The target is a contact-dependent growth inhibition system immunity protein from Streptomycetaceae.

Target sequence: MTPVPPVNRGRSPEELERDAWPDPPADATRLVTTVHALRRRPIGTLTVEDLRRLLGQQVGVPFVLPLALEILRRNPMAEGDLYEGDLLAAVLALPPEVWHASPHLAREARAVLAALPAPPPGRPPAVGAVGQRGLSSSRGPR

Starting nanobody, numbered sequentially along the chain: QVQLQESGGGLVQPGGSLRLSCAASGTTGRLNGMGWYRQAPGKERELVASINGGGDLDYAESVEGRFTISRDNVKNTLYLQMNSLKPEDTAMYYCRDFFRNSWGQGTQVTVSS

A model of the two together, with the target as the first chain:
């Protein structure tokens, strides 16, 4: 089984989705304006943090997820701006329909999990709170 | 341009329930940050419930515990389940897409005995 062909990394998520969004409204939050900006950058220029932000908001997933998994294959504990492993945490938080729609990517994600090293000593306790601040980091939503 | 169409409004007695739907079309991407607003006659439009792209929920204090927002990205539809309805919930209800800067046309909810 051959992998899905790679996306054109010179194109932005906006171009790849063929879905131009109107400019953000005057009352847009920082989150909204950041996502808009990232959607307009060539996908090959997105950093670990940029990928984490887009995946956390489930924006551009068919095109961003393969890039994230490529990074995670080499370094499962790749870190954006929050904590060691925060990119992996964003990937694992994606809903089941994403994985059902792309069985090849699901297998890649499972391979990354199977190769995951033991957590290094001294990892901040808060980083285990995926999606949590002020509560346990590894729990699902309440 | 995303187009949002609300449905599910109507007349209901106090204590009753309604489920509002907001169908999105005109986009190839997933629904992300979305919300429900309402506007009663003579009042400003207020945010009732929202869900961000990561699934974090927020509710106005006046509806918490009674209303539930949810999103179905297979059907491209946002929902608002409204239980234990009160006369003060009477309003025009609007769906908003925060990222795509779009509003629906609204659906009327009237809670009256």

All structures and outcomes here come from computed predictions, not from measurements.

Does predicted binding get worse or better with R to K at position 100 of the binder? Far worse, most likely. This CDR3 residue rests against the target's W21 either way, but the binder's R30 loses its salt bridge to the target's E97. Lysine keeps the charge, so arginine's flat guanidinium group may be what suits the tryptophan ring. The starting design remains the baseline, the best design so far.

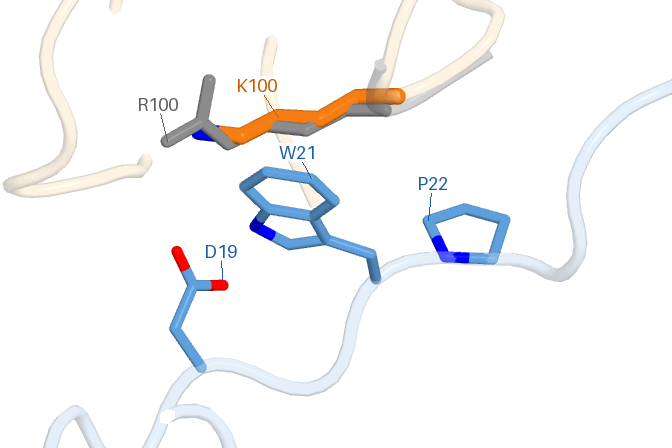
R to K at position 100 near the target's D19, W21 and P22, with the old side chain gray, the new one orange and target residues blue. Here and below, any dashes link polar atoms that lie close in one sampled model; the text follows the consensus of the predictions, so the two can differ.

Is the variant with N to Y at position 101 predicted to retain less affinity than the baseline? Yes, it retains less. In CDR3, asparagine lies against the target's P25, and tyrosine also reaches P24 and V32. Meanwhile the binder's R96 loses its salt bridge to the target's D27, so the larger ring may disturb its surroundings.

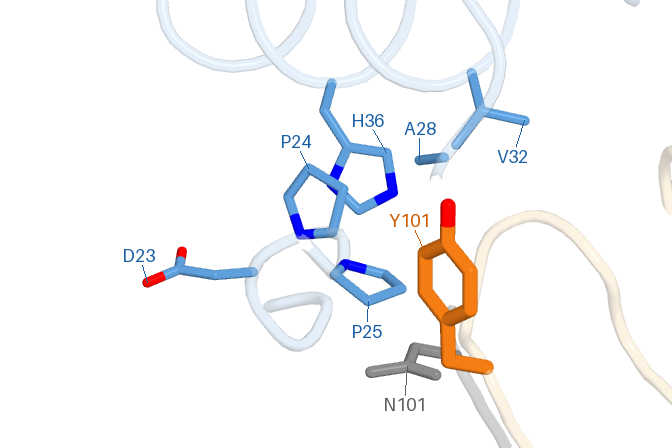
N to Y at position 101, near the target's P24, P25 and V32.

Would F to L at position 99 make a better or a worse binder? A far worse one, by prediction. This CDR3 phenylalanine nestles among the target's W21, V32, V35, Q57 and V59, while its backbone hydrogen-bonds to H36. With leucine, the binder cannot be placed reliably, which suggests that a smaller hydrophobic group is not enough for this patch.

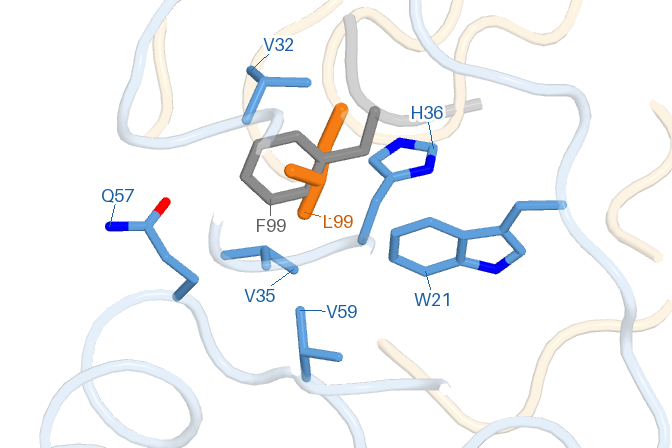
F to L at position 99, near the target's W21, V32, V35 and H36.

Is binding expected to weaken or strengthen with G to N at position 29? To weaken, most likely. The CDR1 glycine only grazes the target's E17 and D19. Asparagine adds a hydrogen bond to D19, but the binder's F99 loses touch with the target's Q57. The new bond may not repay the loss of glycine's flexibility.

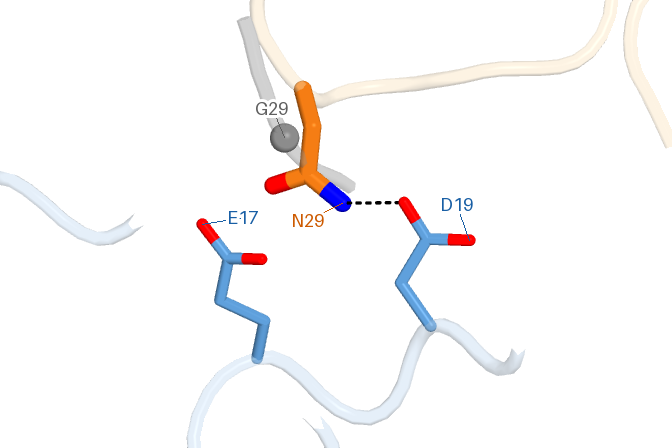
G to N at position 29, near the target's E17 and D19.

Does G in place of F at position 99 leave less predicted affinity than the baseline has? Yes, far less. Glycine removes the whole side chain that meets the target's W21 and nearby valines, and no dependable binding arrangement emerges. The ring appears to anchor the interface.

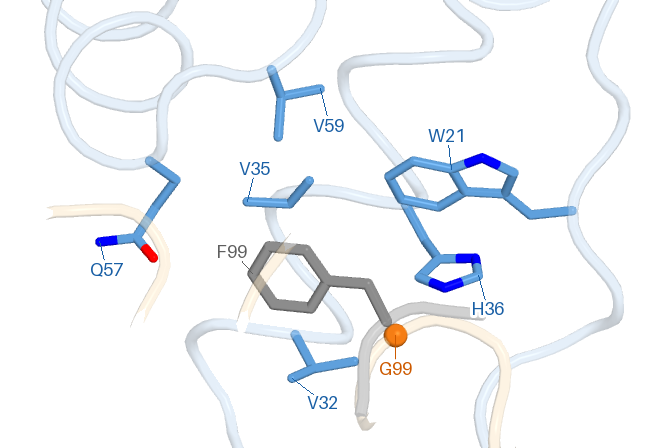
F to G at position 99, laid onto the earlier design's pose, near the target's W21, V32 and V35.

Does N to L at position 32 make for a better or a worse binder? A better binder, as modelled. The CDR1 asparagine hydrogen-bonds to the backbone of the target's Q57 and Q58, whereas leucine presses against W21 and Q58. The binder's T27 also gives up its hydrogen bond to the target's D19. Nonpolar contact with the tryptophan seems to be worth more than these polar links. This variant becomes the baseline.

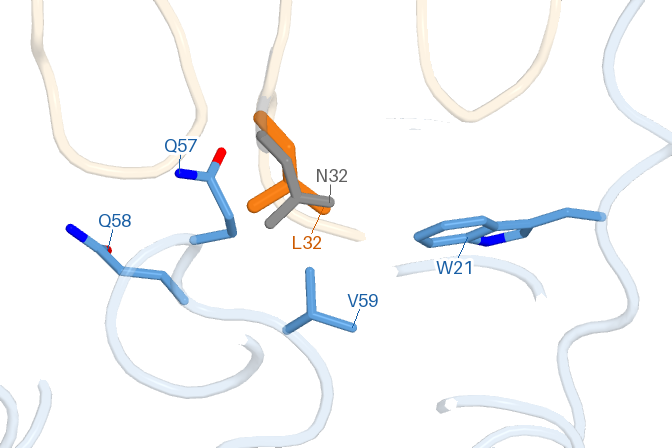
N to L at position 32, near the target's W21, Q57 and Q58.

Does predicted binding get worse or better with R to I at position 96? Most likely neither. In this baseline, the CDR3 arginine only brushes the target's P25 and D27. Isoleucine makes no lasting contact, and the binder shifts its position. The arginine apparently contributes little here, and the baseline is unchanged.

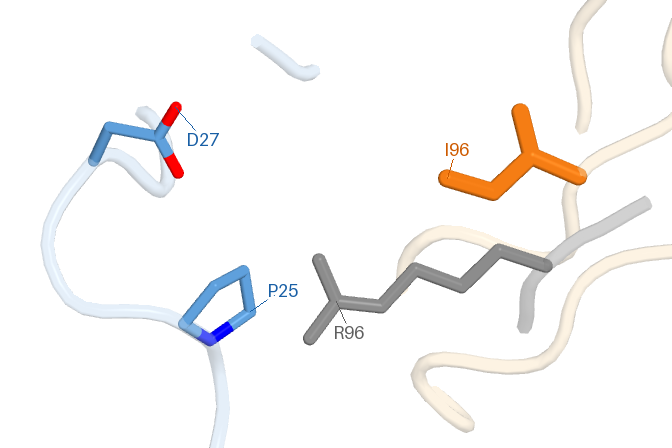
R to I at position 96, near the target's P25 and D27.

Is the variant with G to Y at position 54 expected to retain less affinity than the baseline? Yes, much less. The CDR2 glycine forms a backbone-to-backbone hydrogen bond with the target's G56, and with tyrosine the complex becomes uncertain. Such a close approach may leave no room for a ring, or may need a backbone shape that glycine adopts more easily.

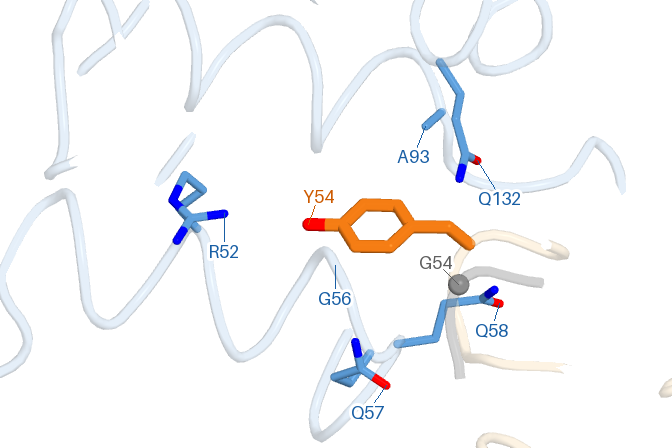
G to Y at position 54, near the target's G56, Q57 and Q58.

Would N to D at position 52 give a better or a worse binder? A better one, according to the prediction. The CDR2 asparagine already leans on the target's Q57, and aspartate keeps that contact while adding a hydrogen bond to it. A carboxylate of nearly the same size is a good acceptor for glutamine's amide, which may explain the gain. The baseline now carries both L32 and D52.

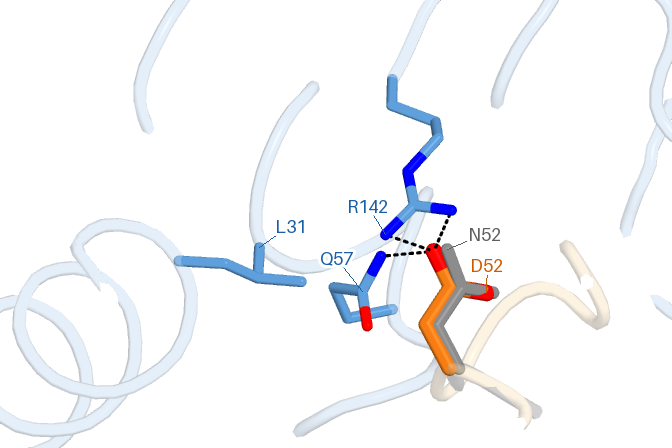
N to D at position 52, near the target's L31, Q57 and R142.

Is binding computed to get worse or better with F to I at position 99? Much worse, most likely. In the current baseline, phenylalanine sits against the target's W21, V32 and V35 and keeps its backbone bond to H36. Isoleucine yields no trustworthy placement. Its short, branched side chain probably cannot cover the surface that the flat ring does.

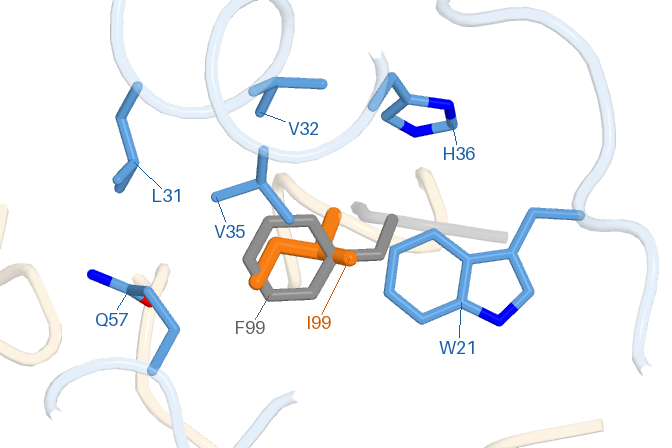
F to I at position 99, near the target's W21, V32, V35 and H36.

Does the variant with F to W at position 99 retain less predicted affinity than the baseline? Yes, far less. Tryptophan keeps phenylalanine's contacts and extends to the target's L31 and Q57. However, the binder's L32 comes away from the target's W21 and Q58, and the binder's Q1 from the target's P22. The bigger ring may fit only at the expense of contacts elsewhere.

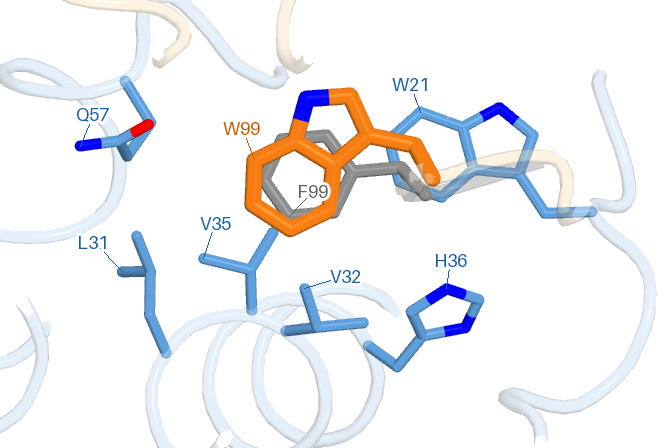
F to W at position 99, near the target's W21, L31, V32 and Q57.

Does D to K at position 52 turn this into a better or a worse binder? A much worse binder, as computed. Aspartate's hydrogen bond and packing with the target's Q57 disappear, and lysine lies against L31 instead. The nanobody moves, and its Q1 leaves the target's P22. A long, positive side chain seems a poor substitute for a short acceptor.

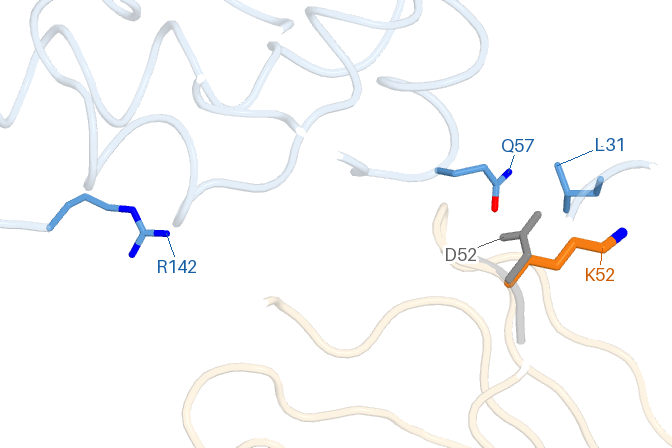
D to K at position 52, near the target's L31, Q57 and R142.

Does predicted binding fall or rise with F to Y at position 98? Most likely neither. The CDR3 phenylalanine scarcely reaches the target's V32, while tyrosine settles against it. The binder repositions and loses the salt bridge between its R96 and the target's D27, which is present in this baseline. These changes may offset each other or simply matter little, and the mutation is not kept.

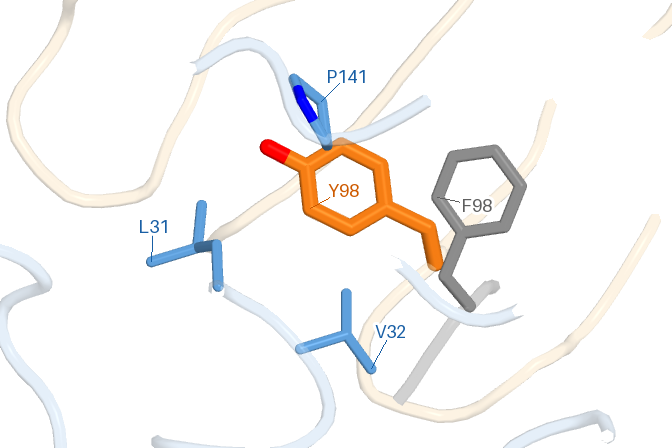
F to Y at position 98, near the target's L31 and V32.

With L32 and D52 now in place, does F to L at position 99 leave less predicted affinity than the baseline has? Yes, far less. Without the ring against the target's W21, V32 and V35, the binder again has no well-defined place on the target. The gains in CDR1 and CDR2 evidently do not make up for it.

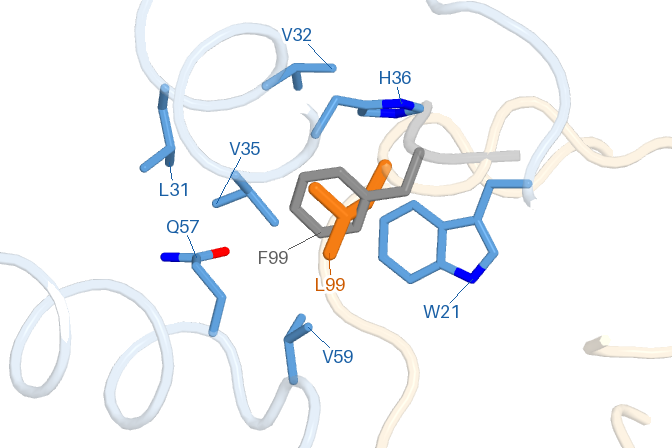
F to L at position 99, near the target's W21, L31, V32 and V35.

Would G to T at position 53 make a better or a worse binder? A worse one, in the prediction. The CDR2 glycine hydrogen-bonds through its backbone to the target's Q57 and Q58. Threonine bonds more extensively to Q57 and touches both glutamines, but drops the bond to Q58. The binder shifts, separating its L32 from the target's Q58 and breaking the bond between its G54 and the target's G56. A side chain here may push the loop out of register.

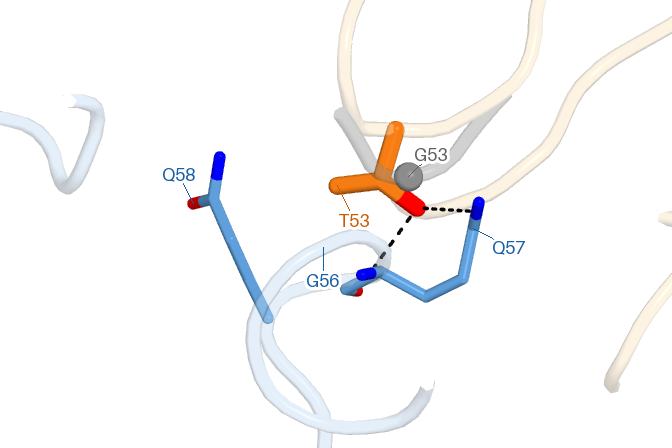
G to T at position 53, near the target's G56, Q57 and Q58.

Is binding expected to get worse or better with G to N at position 53? Worse, most likely. Asparagine also bonds to the target's Q57 and touches both glutamines, without glycine's bond to Q58. As the binder moves, its F98 meets the target's V32, but its Q1, L32 and R96 lose their respective links to the target's P22, Q58 and D27. Again, extra bulk seems to displace useful contacts.

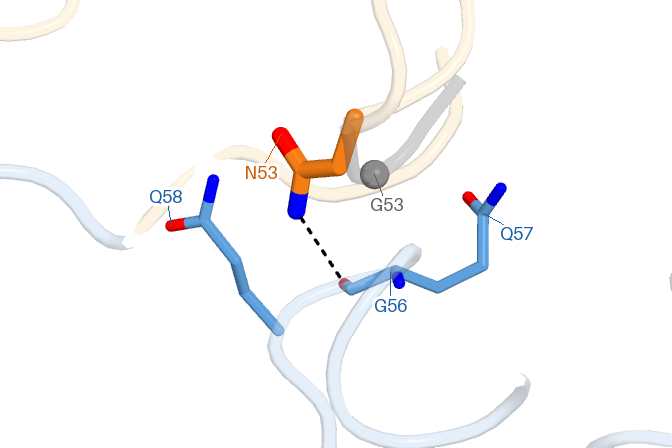
G to N at position 53, near the target's G56, Q57 and Q58.

Is the variant with R to G at position 100 predicted to retain less affinity than the baseline? Yes, much less. Glycine has no side chain to lay against the target's W21, and the modelled complex is no longer reliable. Together with the lysine result, this suggests that arginine's shape matters here.

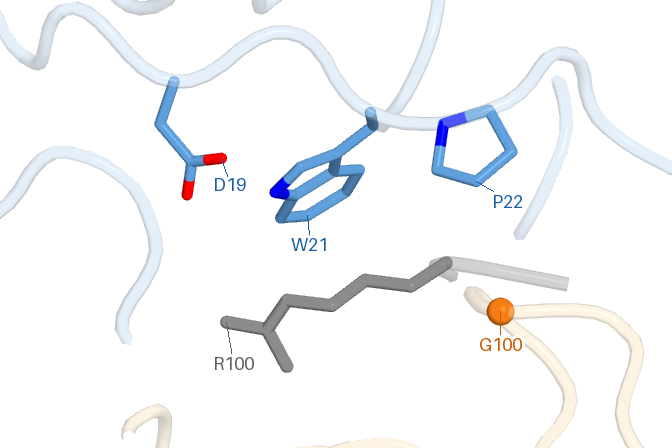
R to G at position 100, near the target's D19, W21 and P22.

The best design overall carries N to L at position 32 and N to D at position 52. It is predicted to bind far better than the starting nanobody, with a confidently modelled interface.

Final sequence: QVQLQESGGGLVQPGGSLRLSCAASGTTGRLLGMGWYRQAPGKERELVASIDGGGDLDYAESVEGRFTISRDNVKNTLYLQMNSLKPEDTAMYYCRDFFRNSWGQGTQVTVSS

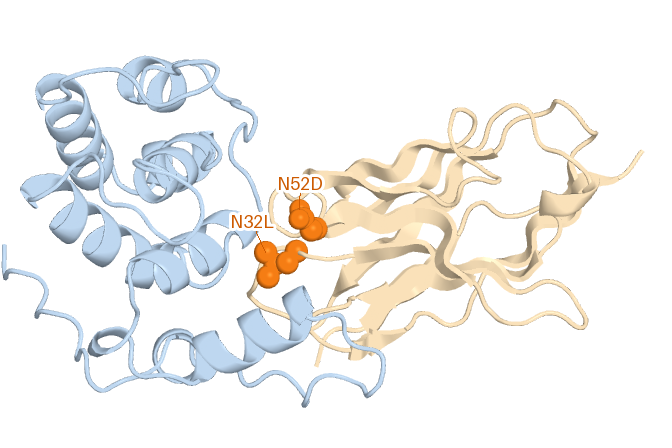
The whole final complex, with the target pale blue, the binder pale orange and the side chains that differ from the start as orange spheres.

The predictions favor a binder that gathers around the target's W21 and the neighboring helical V32 and V35. The binder's position 99 calls for phenylalanine, since both smaller side chains and tryptophan fare far worse. Arginine at 100 and a nonpolar leucine at 32 complete the contact with W21.

Along the target's G56 to Q58, the predictions favor a short acceptor, aspartate, at binder position 52, and glycines at 53 and 54 that let the backbone come close. The binder's R30 keeps its salt bridge to the target's E97, while positions 96 and 98 tolerate the changes tried. The choices to avoid are lysine at 52 or 100, glycine at 100, added bulk at 29, 53, 54 or 101, and, more generally, new local contacts that come at the cost of the overall fit.